# Reading a nanobody interface, one mutant at a time

Our target is a metal-sulfur cluster assembly factor from Anaerolineae, and our binder is a nanobody.

Target sequence: MTGLGSYSETKIERGEVEAIREALRGVFDPEIGMSVVDLGLIREIIPTEEGVEIKMILTTPFCPLASLMVSQVQSAAESAVDRPVKVTLGTEPWHPSMMSREWPA

Starting nanobody: QVQLVESGGGLVQAGGSLRLSCAASGSVSSIFLMGWYRQAPGKERELVAAILVASGNRYYADSVKGRFTISRDNAKNTVYLQMNSLKPEDTAVYYCAAMLKGSLRTYWGQGTQVTVSS

In silico complex, binder last:
């Protein structure tokens, strides 16, 4: 592959991350009613050769709705890109400062 | 819409204690997060403590861990900040804050002054 292909792939990967993030703004924590993006639950979005890997966390560990939220994140991300998406739950504890820039203002 | 009313501020000697209260009214069933911020002169407003309403999980700034305790009375929709072992560095205006489900907006109280003399 050429250096031009490498440049194009990097720009496409940035576009994929933004497309996924935008789609994930439509996925909500069912108890809080805020998007997984606004709550800061989406920790990594990593394009790879095989697809896209997403690491997410929850506001409360052992949430009974965890698998529903993971499934919704995966479905929304796969609708935003034409590649397989793998979503994993991380162990990082959630903190209110992880919300988008507005909390705590 | 919520309204937040703080009380309990004042002047206290170093090593002393104060308890702040913040009573919420209005759409209180929609509150998912409540907390306390403080702002000293010439400094940025900083998070002191917060509590998630549903789980009761509590969060503290490193500078206050072990000295301050946040708690909530669900029946009264009131959050408290018990401040022990106070230091002159804790001198600030303390603000109650709340966030409602489905909204990124933070609601603020008017603030209450805490002054710790050496």
């Amino acid at each position: 592959m050429t250096g031009l292909g490498s440049y194009s792939e990097t720009k496409i990967e940035r576009g994929e991350v933004e497309a996924i993030r935008e789609a994930l703004r439509g996925v909500f924590d069912p108890e809080i009613g805020m998007s997984v993006v606004d709550l800061g639950l989406i920790r990594e979005i990593i394009p790879t050769e095989e697809g896209v890997e997403i690491k997410m966390i929850l506001t409360t560990p052992f949430c009974p709705l965890a698998s529903l939220m993971v499934s919704q994140v995966q479905s929304a991300a796969e609708s935003a890109v034409d590649r397989p998406v793998k979503v994993t739950l991380g162990t990082e504890p959630w903190h209110p400062s992880m919300m988008s820039r507005e909390w705590p203002a | 819409q919520v309204q937040l009313v703080e009380s309990g501020g004042g002047l206290v000697q170093a090593g002393g204690s104060l308890r702040l209260s913040c009573a919420a009214s209005g759409s209180v069933s929609s509150i998912f997060l409540m907390g306390w911020y403080r702002q000293a002169p010439g400094k940025e407003r900083e998070l002191v403590a917060a509590i998630l309403v549903a789980s009761g999980n509590r969060y503290y700034a490193d500078s206050v861990k072990g000295r301050f305790t946040i708690s909530r009375d669900n029946a009264k929709n009131t959050v408290y900040l018990q401040m022990n072992s106070l230091k002159p560095e804790d001198t600030a205006v303390y603000y109650c804050a709340a966030m409602l489900k489905g909204s990124l907006r933070t609601y603020w109280g008017q603030g209450t002054q805490v002054t710790v003399s050496s």

The site is mostly loops, including the target's Glu31 to Met34, Thr59 to Pro61, and a stretch from Trp94 to Ala105. Numbering runs sequentially along each chain, with no antibody scheme. Every structure and outcome here is computed, not measured.

All substitutions are in the nanobody. We compare each mutant with the reference, the best design so far.

## 1. Two CDR3 positions

We begin with Ala97Val and Gly102Ala, and the predicted effect is strongly negative. In the reference, Ala97 lies against the target's Trp103, and Gly102 makes a backbone-to-backbone hydrogen bond with the target's Ile32. The mutant cannot be placed reliably. Valine may crowd the tryptophan, but we cannot separate the substitutions.

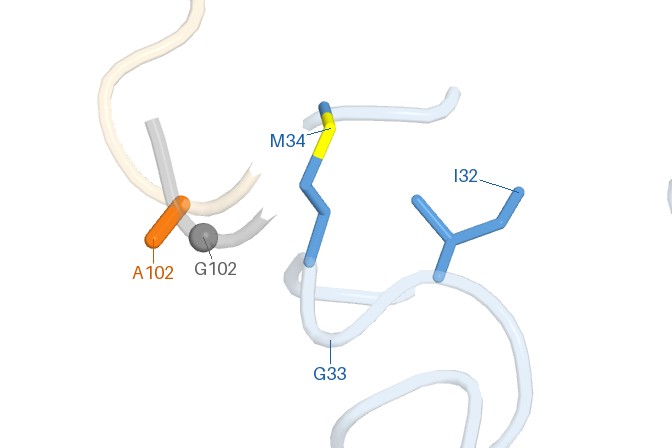
Gly102Ala near the target's Ile32, Gly33 and Met34, with the old side chain gray, the new one orange and target residues blue. Here and below, any dashes link polar atoms that lie close in one sampled model; the discussion ignores those that don't recur across predictions.

## 2. CDR1 and CDR2

With Leu33Arg and Ala50Glu, the nanobody is far less likely to bind, by the model. Leu33 rests on the target's Pro96 and Trp103, which Ala50 grazes. No dependable complex emerges, plausibly because burying charges against these rings costs them their water.

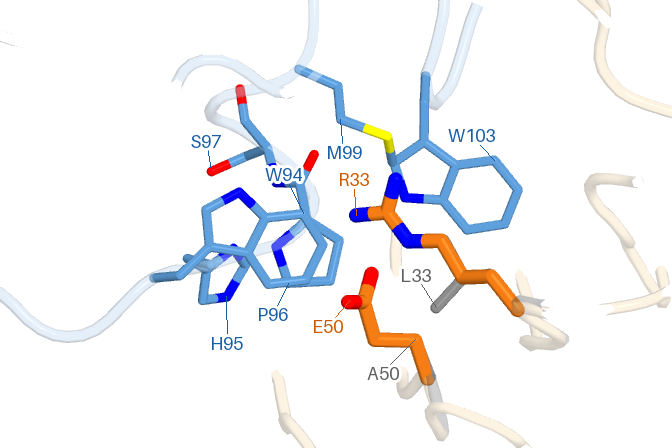
Leu33Arg and Ala50Glu, laid onto the reference pose, near the target's Pro96 and Trp103.

## 3. CDR2 and CDR3

Tyr59Ile with Gly102Val is predicted to impair binding. Tyr59 spans the target's Trp94, His95 and Pro96, whereas isoleucine reaches only Trp94. Val102 loses the backbone bond to the target's Ile32. The nanobody shifts and finds other contacts, which apparently do not compensate.

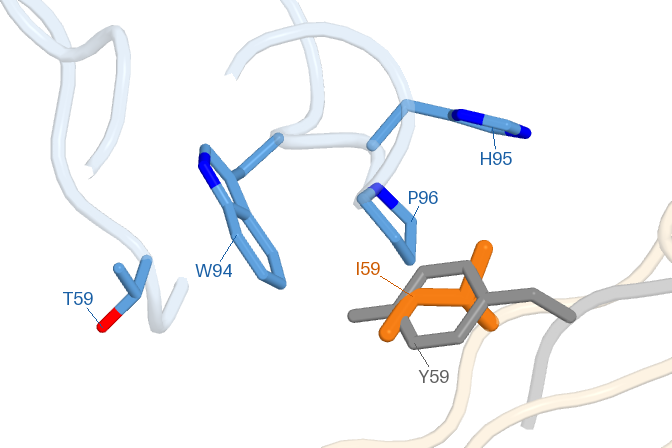
Tyr59Ile beside the target's Trp94, His95 and Pro96.

## 4. Positions 54 and 99

Ala54Gly and Met99Arg leave predicted binding about the same. Position 54 has no steady contact either way. Arg99 meets the target's Met99 and Trp103, just as methionine does, perhaps using its long hydrocarbon stem. We keep the reference.

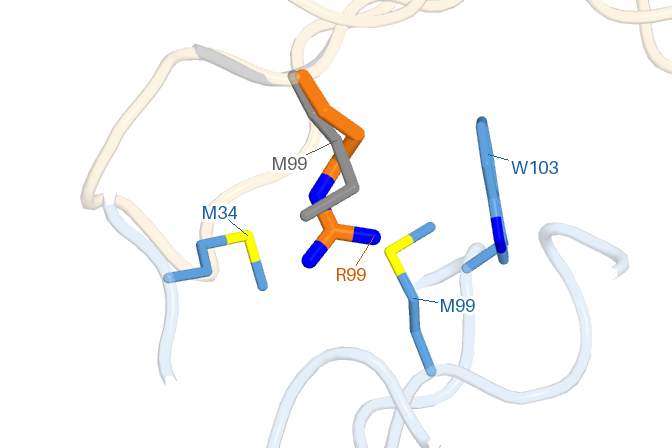
Met99Arg beside the target's Met34, Met99 and Trp103.

## 5. Two CDR2 positions

Now take Leu52Ile and Tyr59Asn: we expect a much weaker binder. Both original residues touch the target's Trp94, and the mutant has no trustworthy placement. Small, polar asparagine probably cannot cover what tyrosine covers, although isoleucine's different branching could also matter.

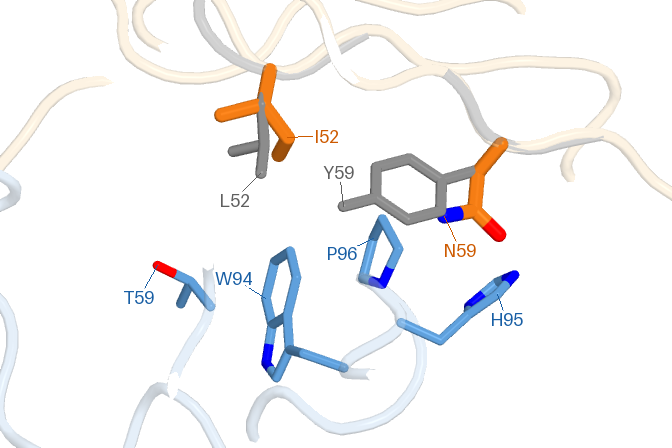
Tyr59Asn and Leu52Ile, laid onto the reference pose, near the target's Trp94, His95 and Pro96.

## 6. CDR1 and CDR3

For Phe32Trp with Met99Val, the predicted effect is large and negative. Phe32 contacts the target's Ile32 and Met34, while the nanobody's Met99 reaches the target's Met99 and Trp103. Valine may be too short for that job, but without a reliable pose we cannot assign blame.

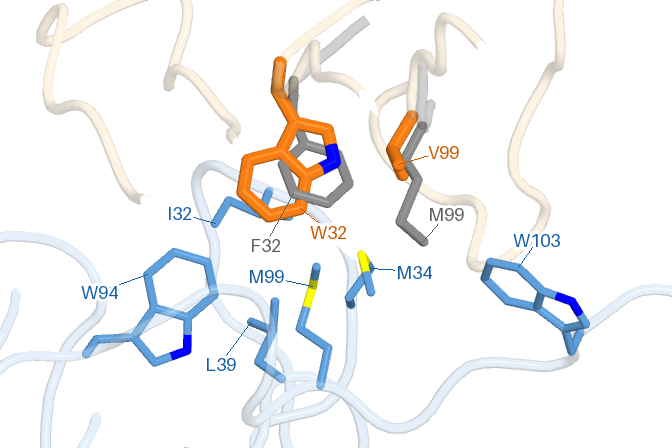
Phe32Trp and Met99Val near the target's Ile32, Met34, Met99 and Trp103.

## 7. All three CDRs

Together, Phe32Trp, Ala54Arg, Tyr59Phe and Gly102Tyr are predicted to improve binding. Trp32 keeps the target's Ile32 and Met34, and its larger ring adds Leu39, Trp94 and Met99. Arg54 turns an idle position into a salt bridge with the target's Glu31. Phe59 retains tyrosine's three partners, and Tyr102 keeps the backbone bond while touching the target's Gly33.

Elsewhere, the nanobody's Tyr60 gains a backbone hydrogen bond to the target's His95, and its Leu33 loses the target's Pro96. All four substitutions enter the reference and share the credit. Since Trp32 works here, suspicion in mutant 6 moves toward Val99.

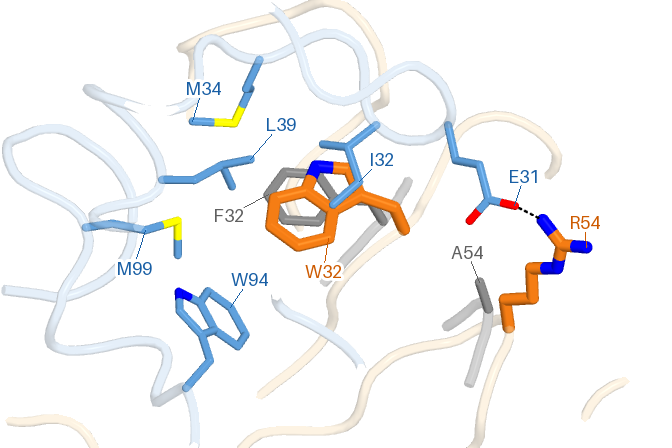
Phe32Trp and Ala54Arg near the target's Glu31, Ile32, Met34, Leu39, Trp94 and Met99.

## 8. Positions 55 and 102

Ser55Ala with Tyr102Gly is expected to give a stronger binder. Position 55 gives up a faint contact with the target's Thr60. Gly102 loses the target's Gly33 but holds the backbone bond, so the tyrosine ring seems dispensable. The nanobody's Leu33 regains the target's Pro96, which may help. We carry both substitutions forward.

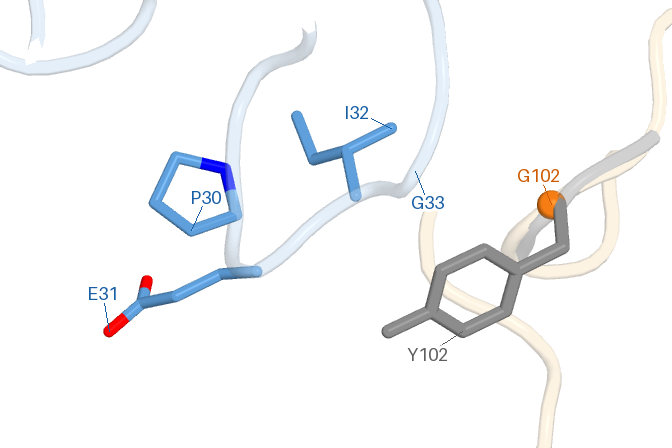
Tyr102Gly beside the target's Glu31, Ile32 and Gly33.

## 9. Positions 50 and 101

Ala50Val and Lys101Glu make binding far less likely, by the model. Val50 sits more fully on the target's Pro96, and Glu101, like lysine, only brushes the target's Glu31 and Ile32. Yet the Arg54 salt bridge and Tyr60 hydrogen bond both disappear. Repulsion between the glutamates is one possible cause, and crowding by valine another.

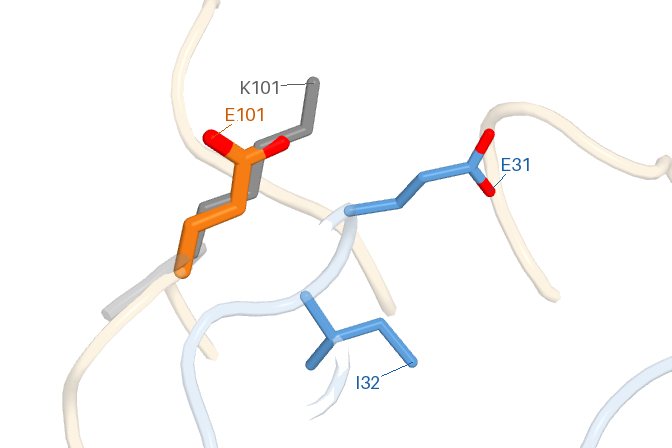
Lys101Glu near the target's Glu31 and Ile32.

## 10. Along CDR3

The predicted effect of Lys101His with Leu104Phe is negative. His101 settles against the target's Ile32 and Gly33. Phe104 keeps the target's Asp38 and trades its Arg101 for Met34, while the nanobody's Trp108 gains the target's Pro104. But the Arg54 salt bridge is lost, which may outweigh the added packing.

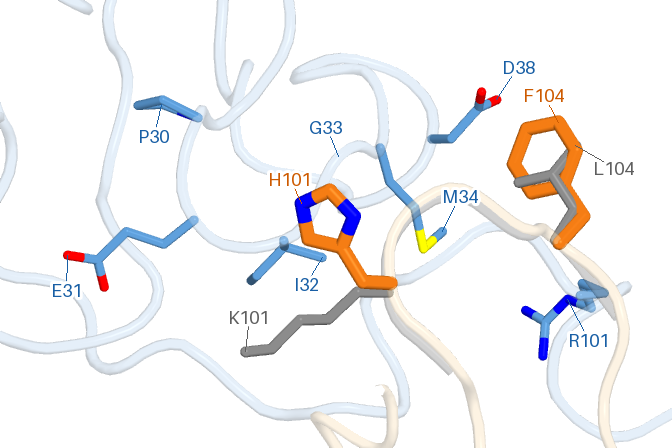
Leu104Phe and Lys101His near the target's Ile32, Gly33, Met34, Asp38 and Arg101.

## 11. Across the binding face

Trp32Glu, Phe59Glu, Met99Phe and Thr106Ile are predicted to impair binding severely. No credible complex forms. Trp32 and Phe59 cover largely nonpolar target surface, including Trp94, for which carboxylates are probably poor partners. The substitutions at 99 and 106, both near the target's Trp103, cannot be judged separately.

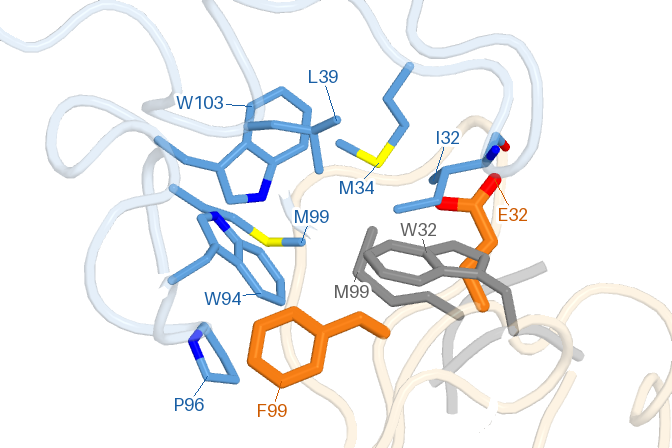
Trp32Glu and Met99Phe near the target's Ile32, Met34, Trp94 and Trp103.

## 12. Positions 50 and 59

With Ala50Arg and Phe59Tyr, we expect a far weaker binder. Its position on the target is uncertain. Tyrosine at 59 is tolerated in the starting design, so arginine is the likelier cause: it puts bulk and charge where alanine just fits beside the target's Pro96.

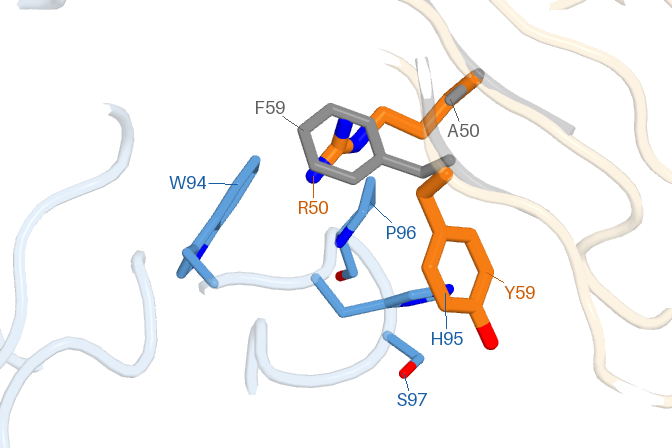
Phe59Tyr and Ala50Arg, laid onto the reference pose, near the target's Trp94, His95 and Pro96.

## 13. Positions 33, 59, 97 and 105

Leu33Phe, Phe59Met, Ala97Phe and Arg105Gln have a strongly negative predicted effect. The model finds no convincing arrangement. Leu33 and Ala97 already meet the target's Trp103, so two new rings may overfill that space. Met59 also removes the ring facing the target's Trp94 to Pro96, while Arg105 has no steady contact to lose.

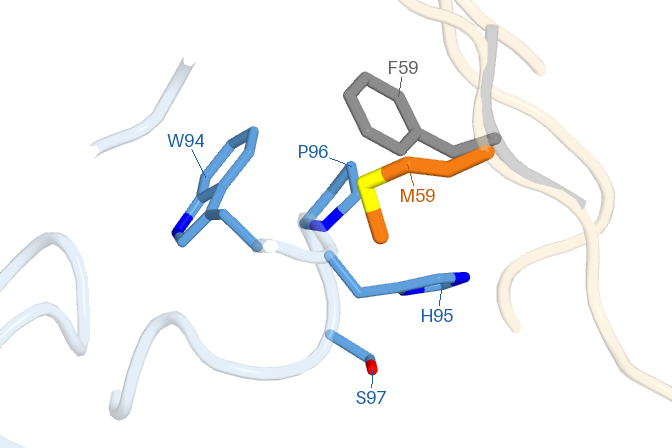
Phe59Met, laid onto the reference pose, beside the target's Trp94, His95 and Pro96.

## 14. Positions 59 and 98

Phe59Val with Ala98Ser is less likely to bind, by the model. Valine keeps the target's His95 and Pro96 but misses Trp94, and the Tyr60 hydrogen bond goes, despite new contacts elsewhere. Position 98 makes no steady contact either way, so the missing ring is the more plausible explanation.

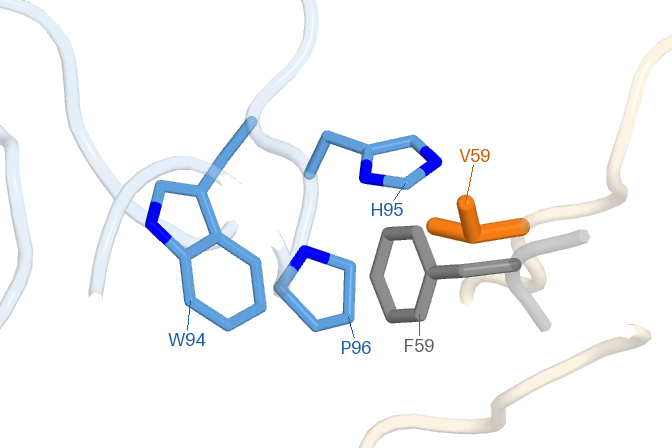
Phe59Val beside the target's Trp94, His95 and Pro96.

## 15. CDR1 and three CDR3 positions

Trp32Leu, Met99Asp, Lys101His and Arg105Val are expected to weaken binding greatly. Again the pose is unreliable. Leucine offers less surface than tryptophan, and aspartate would put a charge against the target's Met34, Met99 and Trp103. Either could hurt, as could the other two substitutions.

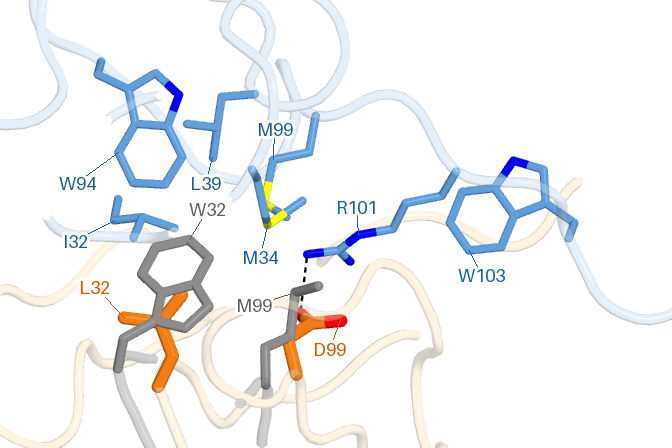
Trp32Leu and Met99Asp near the target's Ile32, Met34, Met99 and Trp103.

## 16. Positions 52 and 104

For Leu52Met with Leu104Gly, the predicted effect is positive. Leu52 only skims the target's Thr59 and Trp94, whereas flexible methionine lies against Thr60. Gly104 gives up the target's Asp38 and Arg101, charged partners that may suit leucine poorly, and lightly touches Met34. The nanobody's Trp108 gains the target's Pro104. Both substitutions join the reference, their separate contributions unknown.

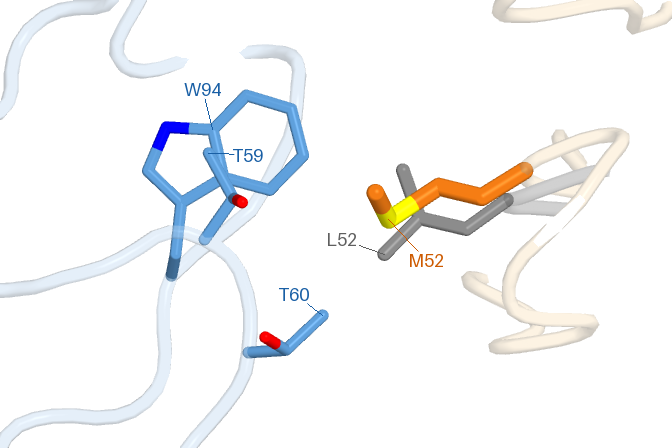
Leu52Met beside the target's Thr59, Thr60 and Trp94.

## 17. Positions 57 and 102

Asn57Leu and Gly102Ile make no clear difference to predicted binding. Leu57 makes fuller contact with the target's Thr60, while the nanobody's Ala97 loses the target's Trp103. Ile102 preserves the backbone bond, so a branched side chain can fit here. The reference stands.

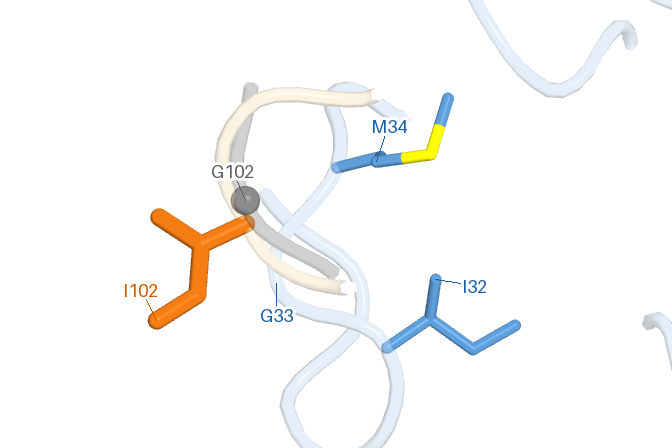
Gly102Ile beside the target's Ile32, Gly33 and Met34.

## What this target wants

The best design is mutant 16, carrying Phe32Trp, Leu52Met, Ala54Arg, Ser55Ala, Tyr59Phe and Leu104Gly. It is expected to be a much stronger binder than the start, and its interface is modelled with confidence.

Final nanobody: QVQLVESGGGLVQAGGSLRLSCAASGSVSSIWLMGWYRQAPGKERELVAAIMVRAGNRFYADSVKGRFTISRDNAKNTVYLQMNSLKPEDTAVYYCAAMLKGSGRTYWGQGTQVTVSS

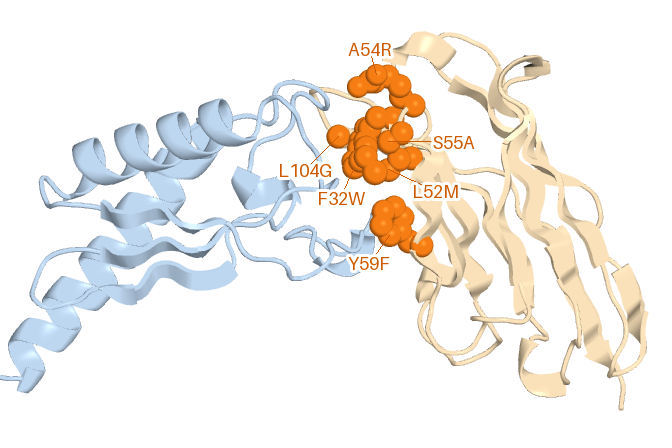
The final complex, with the target pale blue, the nanobody pale orange and side chains that differ from the start as orange spheres.

Because substitutions always come in groups, these lessons are inferences. The predictions favor a nonpolar center: tryptophan at nanobody position 32, spanning the target's Ile32, Met34, Leu39, Trp94 and Met99, and an aromatic ring at 59, over its Trp94, His95 and Pro96. Around the target's Trp103, they favor leucine at 33, alanine at 97 and a long, flexible side chain at 99.

At the edges, they favor Arg54 paired with the target's Glu31, and backbone hydrogen bonds from nanobody positions 60 and 102 to the target's His95 and Ile32. Glycine suffices at 102, and Met52 with Gly104 is a favorable pair.

They disfavor mutants that enlarge Ala50 or Ala97, remove the ring at 59, shorten position 99, replace Lys101 or put acidic side chains in the nonpolar center. Added contacts do not appear to repay a lost salt bridge or backbone bond.